Student: How does a binder grip a small hydrophobic patch surrounded by negative charge?

Tutor: That is the problem on this acyl carrier protein from Lactobacillaceae, where nonpolar helical side chains lie beside aspartates and glutamates. Our binder is a nanobody. Every structure and binding effect here is a model's computed judgment, not a measurement.

Student: The target is: MTRAEIFDKIADIIADRFETDRDQINEQLNFKKDLDADSIDFVEFVLELEDTFNAEISDEDAEKLMTVGEVVDYIVAHQTEDK

The starting nanobody, numbered sequentially rather than by an antibody scheme, is: QVQLVESGGGLVQAGGSLRLSCAASGISSSKILMAWYRQDPGKQRALVARIVFTSMTDYDDSVKGRFTISRDNAKNTVHLQMNSLKPEDTAVYYCNAYDFRLRESYWGQGTQVTVSS

Backbone model:
């Protein structure tokens, strides 16, 4: 998947899960500051990322992901190409 | 079968400290919340502290700055460092684990903490 496709999928998940307008989602958006996500909301988001991208995100890596851009970069760097 | 084994409770004078520990076994999931709850006589269990991942923590306002939850994920062990204890902290403390994948909650049998004035 391209970086733009990955961003689009992540932004759609955020818009649905956090009830945020798709147009307001950019790479600088911060989960805690901008979406007021609590720890449980964030774990559930991480699990949805794992299911969507067929990935495993370690606890150590997950807690470092503060912004949408960091999540996109993580998925780009750890994606497995499937056809 | 998941087991939670609590330790570290006891009697302590006000101003003192205790360290509660809880070892979880039988957990196969990678996404587990661990927490400490307290129960006062005639009341429902109330959250004291919880930890998600390795260090994402939430605390009840009454314990902020005095209690610290910490976790060793390699051993599935959680600790509650209880400092500056007050008689109001007297309660039965329960370890809790929640598996986000299985949507299952597990409880320890509780450990008594008694703070004398």
């Amino acid at each position: 998947m391209t970086r733009a496709e990955i961003f689009d999928k992540i932004a759609d998940i955020i818009a649905d899960r956090f009830e945020t307008d798709r147009d307001q989602i950019n790479e600088q958006l911060n989960f805690k500051k901008d979406l007021d996500a609590d720890s449980i909301d964030f774990v559930e988001f991480v699990l949805e990322l794992e299911d969507t991208f067929n990935a495993e995100i370690s606890d150590e890596d997950a807690e470092k992901l503060m912004t949408v851009g960091e999540v996109v970069d993580y998925i780009v760097a750890h994606q497995t190409e499937d056809k | 079968q998941v087991q939670l084994v609590e330790s570290g409770g006891g009697l302590v004078q006000a101003g003192g400290s205790l360290r509660l520990s809880c070892a979880a076994s039988g957990i196969s999931s990678s996404k587990i919340l661990m927490a400490w709850y307290r129960q006062d006589p005639g009341k429902q269990r109330a959250l004291v502290a919880r930890i998600v991942f390795t260090s994402m923590t939430d605390y009840d306002d009454s314990v902020k700055g005095r209690f610290t939850i910490s976790r060793d994920n390699a051993k599935n062990t959680v600790h509650l460092q209880m400092n500056s204890l007050k008689p109001e902290d007297t309660a039965v403390y329960y370890c809790n684990a929640y598996d986000f994948r299985l949507r299952e909650s597990y409880w320890g049998q509780g450990t008594q903490v008694t703070v004398s004035s």

Judge the first round's nanobody mutations, Phe53→Val + Met56→Tyr: does binding drop?

Tutor: In CDR2, Phe53 lies against the target's Phe42, Val43, Val46, Asp59, Ala62 and Glu63, and Met56 against its Ser39, Phe42 and Glu63. Yes, predicted binding drops sharply. No reliable bound arrangement emerges. Valine may be too short or tyrosine too bulky, but the pair can't be separated.

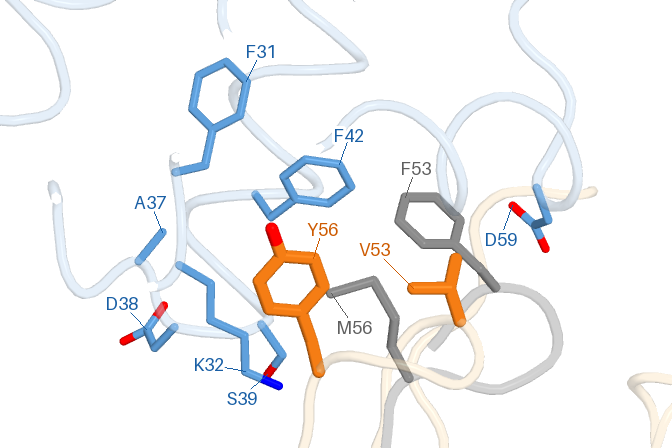
Phe53→Val + Met56→Tyr near the target's Ser39, Phe42 and Asp59, with old side chains gray, new ones orange and target residues blue. In every panel, a dashed line is a polar contact in that particular model; the description keeps to bonds found in a majority of the models.

Student: Suppose we introduce Phe100→Tyr in CDR3. What happens?

Tutor: Phe100 covers the target's Ile40, Val43 and Leu47. Predicted binding weakens. Tyrosine loses Ile40, and the binder's Lys31 loses its Leu47 contact and Asp59 salt bridge. The added hydroxyl probably suits this greasy surface poorly.

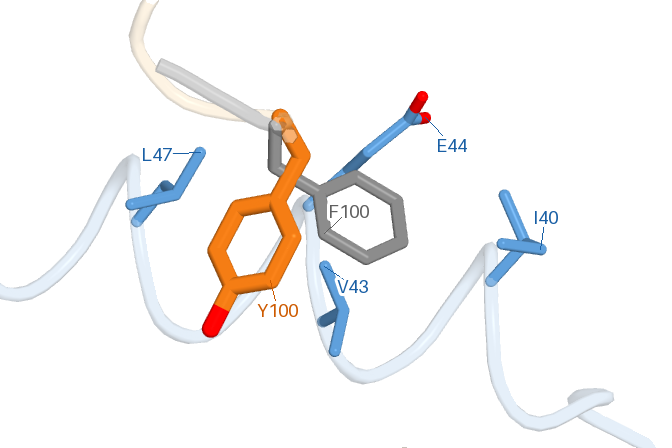
Phe100→Tyr beside the target's Ile40, Val43 and Leu47.

Student: With Ser105→Asp as the only difference, does binding stay the same?

Tutor: This CDR3 serine has no lasting target contact. Yes, predicted binding is about the same. Aspartate also stays clear, probably too distant to matter, though the binder's Phe100 gains the target's Glu44. We keep the starting design.

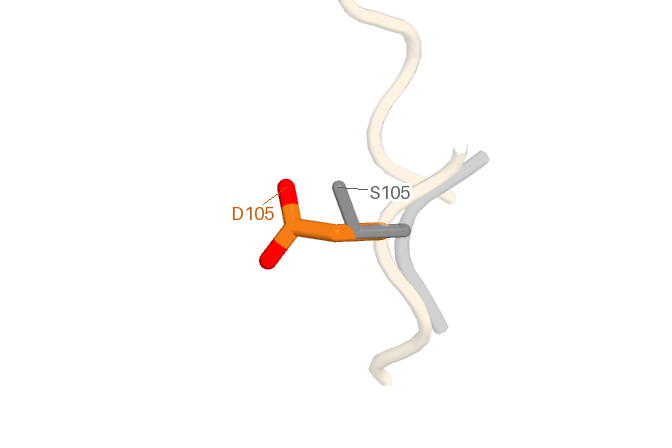
Ser105→Asp, with no target residue near enough to draw.

Student: What is the expected effect of Ser30→Thr + Arg50→Leu + Val52→Thr?

Tutor: Ser30 in CDR1 grazes the target's Asp59. In CDR2, Arg50 meets its Ile40, and Val52 its Ser39 and Val43. Binding is expected to fall steeply. The model finds no convincing complex, so contacts can't explain it. A hydroxyl at 52 might be unwelcome beside Val43, but any of the three could be responsible.

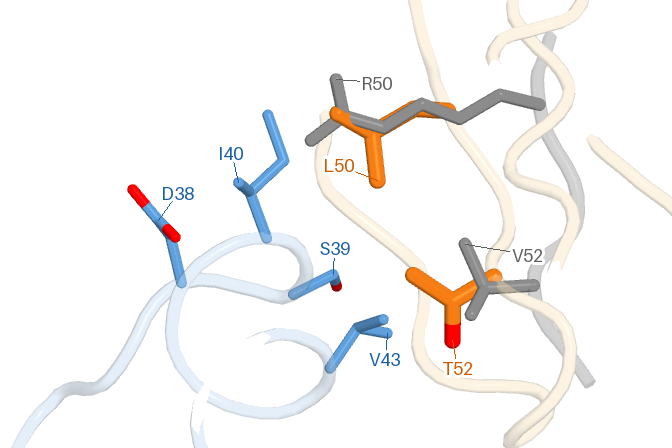
Arg50→Leu and Val52→Thr near the target's Ser39, Ile40 and Val43.

Student: Judge Ser28→Thr: does binding drop?

Tutor: Ser28, in CDR1, makes no steady contact with the target. No, predicted binding holds roughly level. Threonine makes none either, so its extra methyl presumably has nothing to press against.

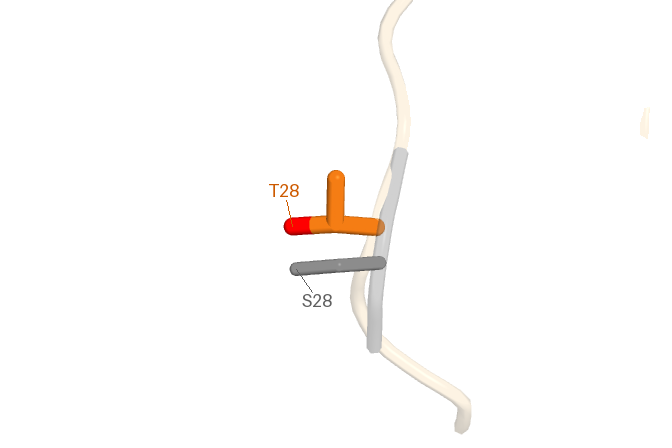
Ser28→Thr, with no target residue close enough to show.

Student: Suppose we try Arg101→Tyr?

Tutor: This CDR3 arginine rests on the target's Leu47 and forms salt bridges with its Glu50 and Asp51. The prediction is little change. Tyrosine keeps Leu47 and hydrogen-bonds to Glu50, which may compensate for the missing charge. The starting design remains the best design so far.

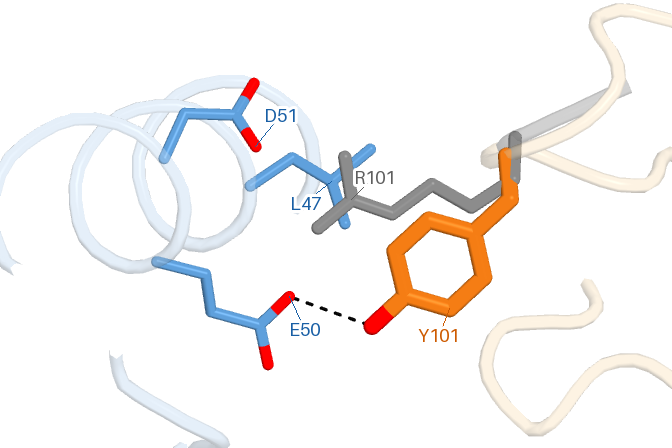
Arg101→Tyr beside the target's Leu47, Glu50 and Asp51.

Student: Would Lys31→Val + Phe53→Leu + Phe100→Ala leave binding unchanged?

Tutor: Besides both phenylalanines, that replaces CDR1's Lys31, which touches the target's Leu47, pairs with its Glu50 and Asp59, and hydrogen-bonds to its Ile57 backbone. No, predicted binding decreases. Val31 loses steady contact, Ala100 only brushes the patch, and Leu53 keeps just the target's Asp59, Ala62 and Glu63. Charge pairing and nonpolar coverage shrink together, so no single mutation can be blamed.

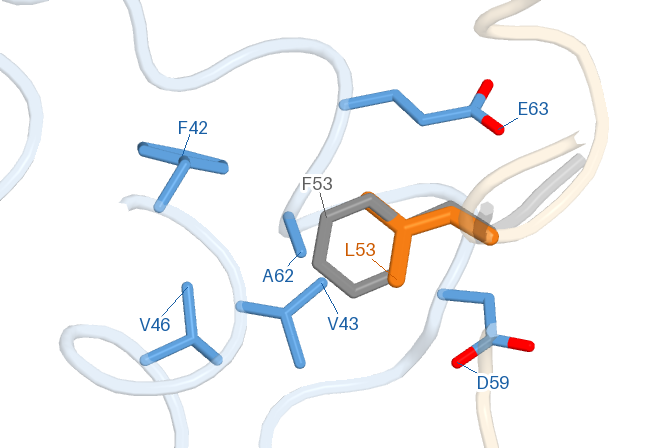
Phe53→Leu near the target's Phe42, Val43, Val46, Asp59, Ala62 and Glu63.

Student: What should I expect from Phe100→His?

Tutor: This again replaces the ring over the target's Ile40, Val43 and Leu47. Binding is expected to diminish. Histidine, like tyrosine, loses Ile40. One ring is smaller than phenylalanine's and one larger, but both are more polar, suggesting polarity is the trouble.

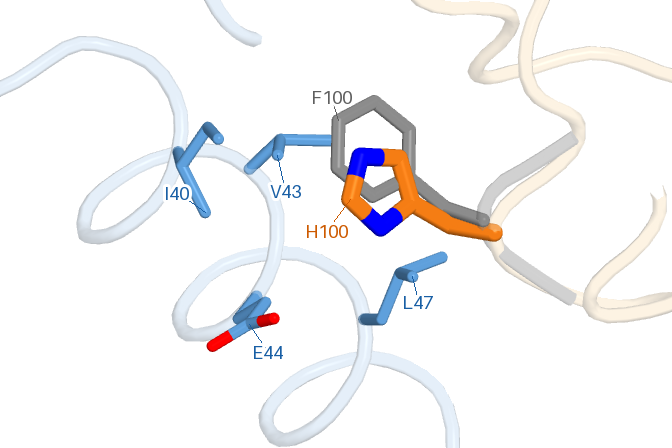
Phe100→His beside the target's Ile40, Val43 and Leu47.

Student: Judge Ser30→Pro + Arg50→Ser + Thr54→Ala: does binding drop?

Tutor: Ser30 skims the target's Asp59 and Arg50 meets its Ile40, while CDR2's Thr54 touches its Glu60 and hydrogen-bonds to its Glu63. Yes, it drops in the prediction. Pro30 still skims Asp59, Ser50 misses Ile40, and Ala54 bonds to Glu63 only through backbone. The binder's Asp58 also approaches the target's Asp38, so repulsion may add to these losses.

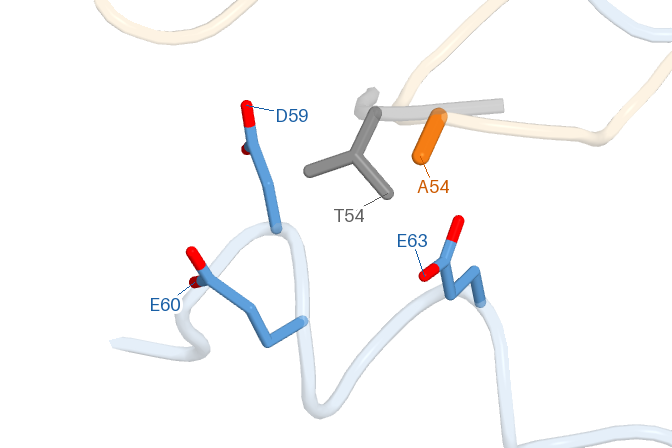
Thr54→Ala near the target's Asp59, Glu60 and Glu63.

Student: Suppose Arg50→Tyr comes alone?

Tutor: Arg50's partner is the target's Ile40. Predicted binding improves, making this the best design so far. Tyrosine still meets Ile40, while the binder's Asp58 loses a hydrogen bond to the target's Ser39. The ring may pack better here, but the contacts don't explain the gain.

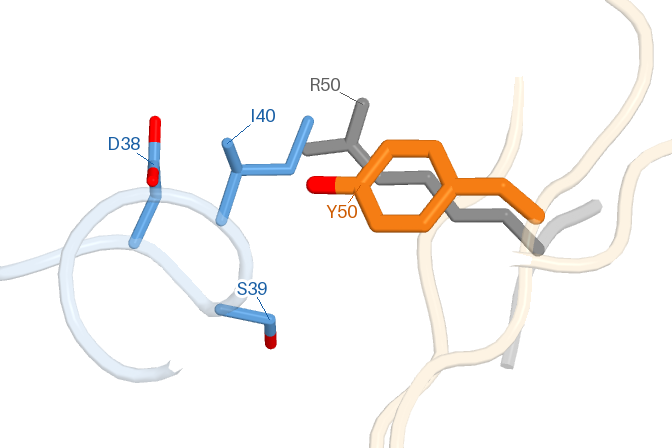
Arg50→Tyr beside the target's Asp38, Ser39 and Ile40.

Student: With Tyr50 carried forward, would Thr54→Ile + Phe100→Val leave binding the same?

Tutor: Thr54 touches the target's Glu60 and bonds to its Glu63 through side chain and backbone. Phe100 now spans the target's Ile40, Val43, Glu44 and Leu47. No, modelled binding decreases. Ile54 touches Asp59 and Glu60 but lacks the hydroxyl for Glu63, and Val100 reaches only Val43 and Leu47. Either loss could matter.

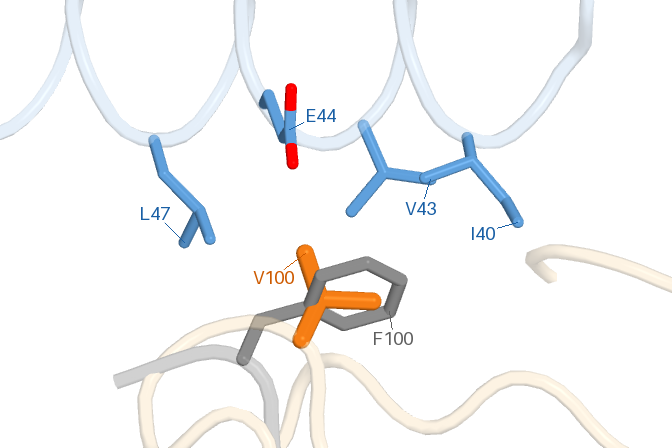
Phe100→Val near the target's Ile40, Val43, Glu44 and Leu47.

Student: What is the expected effect of Phe53→Asn?

Tutor: Phe53 still nestles among the target's Phe42, Val43, Val46, Asp59, Ala62 and Glu63. Binding is expected to diminish greatly. No dependable complex appears. A small polar amide probably cannot replace the nonpolar surface buried there.

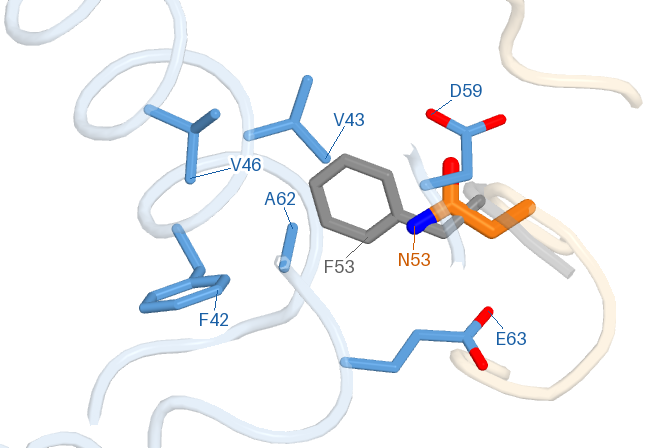
Phe53→Asn among the target's Phe42, Val43, Val46 and Ala62.

Student: Judge Phe53→Leu + Met56→Gln: does binding drop?

Tutor: Phe53 occupies that same hollow, and Met56 lies along the target's Ser39, Phe42 and Glu63. No, predicted binding climbs, and we keep both. Leucine holds Val43, Asp59, Ala62 and Glu63, while glutamine hydrogen-bonds to Glu63. Leucine may preserve enough packing for that bond to pay off, though neither mutation is isolated.

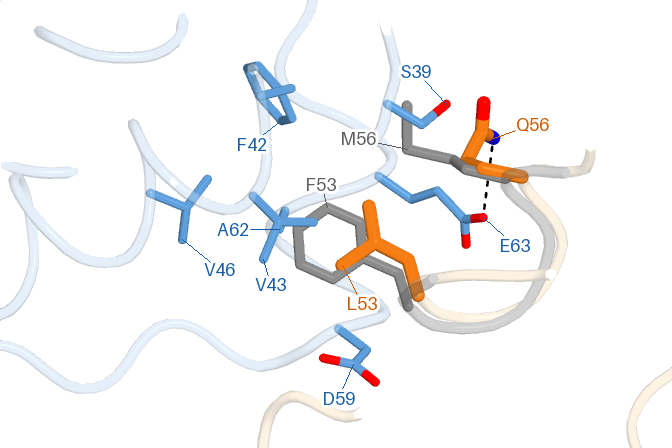
Phe53→Leu + Met56→Gln near the target's Ser39, Val43, Ala62 and Glu63.

Student: Suppose we add Tyr50→Arg + Arg101→Met?

Tutor: Tyr50 sits on the target's Ile40, while Arg101 touches its Leu47 and pairs with its Glu50 and Asp51. Predicted binding weakens greatly. Arg50 keeps Ile40, but Met101 hardly reaches Leu47, and the binder's Thr54 loses its backbone bond to the target's Glu63. Unlike tyrosine, methionine offers Glu50 no hydrogen bond, a plausible but unisolated cause.

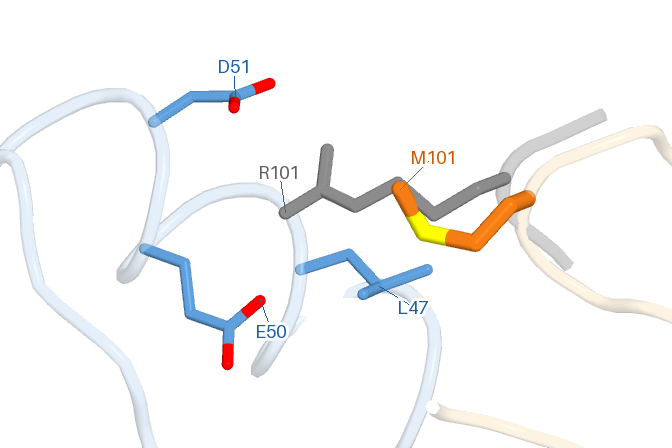
Arg101→Met beside the target's Leu47, Glu50 and Asp51.

Student: If the differences were Ser29→Gly + Tyr50→Arg instead, would binding stay the same?

Tutor: CDR1's Ser29 has no steady partner, and Tyr50 meets the target's Ile40. No, predicted binding increases, giving the best design so far. Gly29 just brushes the target's Asp59, Arg50 keeps Ile40, and the binder's Phe100 loses the target's Leu47. Glycine may let the loop settle, but the contacts offer no clear reason. The result also points to Met101 as the previous round's likelier problem.

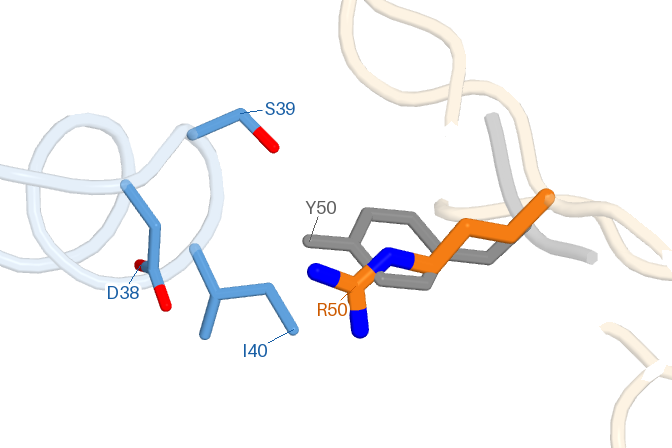
Tyr50→Arg near the target's Asp38, Ser39 and Ile40.

Student: What is expected from Leu33→Tyr + Gln56→Met + Asp58→Glu?

Tutor: CDR1's Leu33 contacts the target's Ile40. In CDR2, Gln56 touches its Ser39 and hydrogen-bonds to its Glu63, while Asp58 grazes Ser39. Binding is expected to improve, so these are kept. Tyr33 holds Ile40, Met56 lies against Ser39 and Glu63 without hydrogen bonding, and Glu58 has no steady contact. Tyrosine may cover Ile40 better, but the contacts can't assign credit.

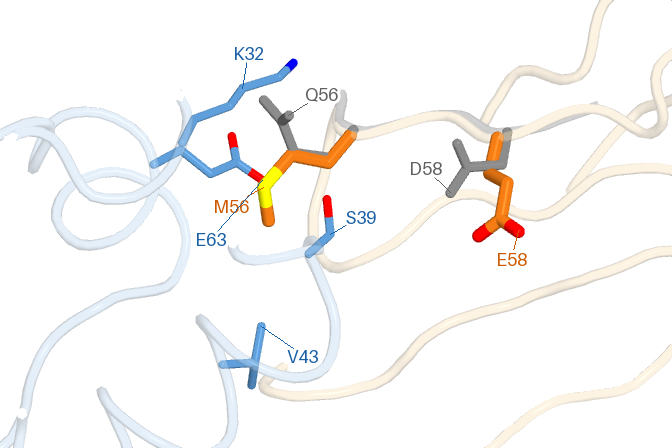
Gln56→Met and Asp58→Glu near the target's Lys32, Ser39, Val43 and Glu63.

Student: Which design is best overall?

Tutor: That last one: QVQLVESGGGLVQAGGSLRLSCAASGISGSKIYMAWYRQDPGKQRALVARIVLTSMTEYDDSVKGRFTISRDNAKNTVHLQMNSLKPEDTAVYYCNAYDFRLRESYWGQGTQVTVSS

It carries Ser29→Gly + Leu33→Tyr + Phe53→Leu + Asp58→Glu, with Arg50 and Met56 restored. Its predicted binding is far better than the start's, and its modelled interface is confident.

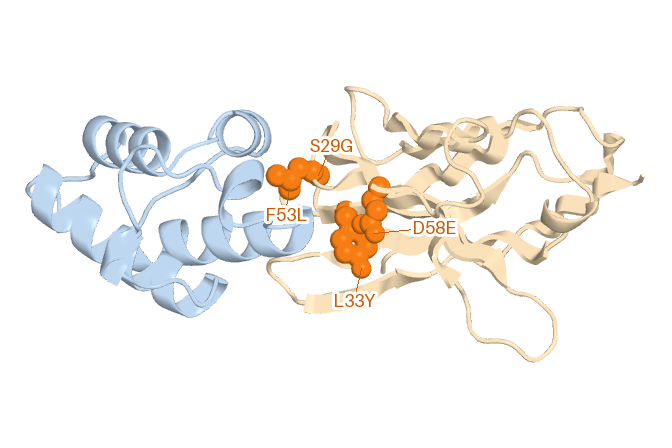
The final complex, with the target pale blue, the binder pale orange and side chains that differ from the start as orange spheres.

Student: So what does this target want?

Tutor: The predictions favor a nonpolar center with polar partners around it. Binder Phe100 covers the target's Ile40 and Val43, with Tyr33 and arginine or tyrosine at 50 also meeting Ile40. Binder position 53 suits leucine or phenylalanine against Val43, while Val52 and Met56 rest on the target's Ser39.

At the acidic rim, they favor binder Lys31 pairing with the target's Glu50 and Asp59, arginine or tyrosine at 101 engaging Glu50, and binder Thr54 and Ser55 hydrogen-bonding to the target's Glu63. They disfavor polar rings at 100 and asparagine at 53. Less certainly, since these came in combinations, avoid shrinking 100, putting valine at 53, or stripping the polar groups from 31, 54 or 101.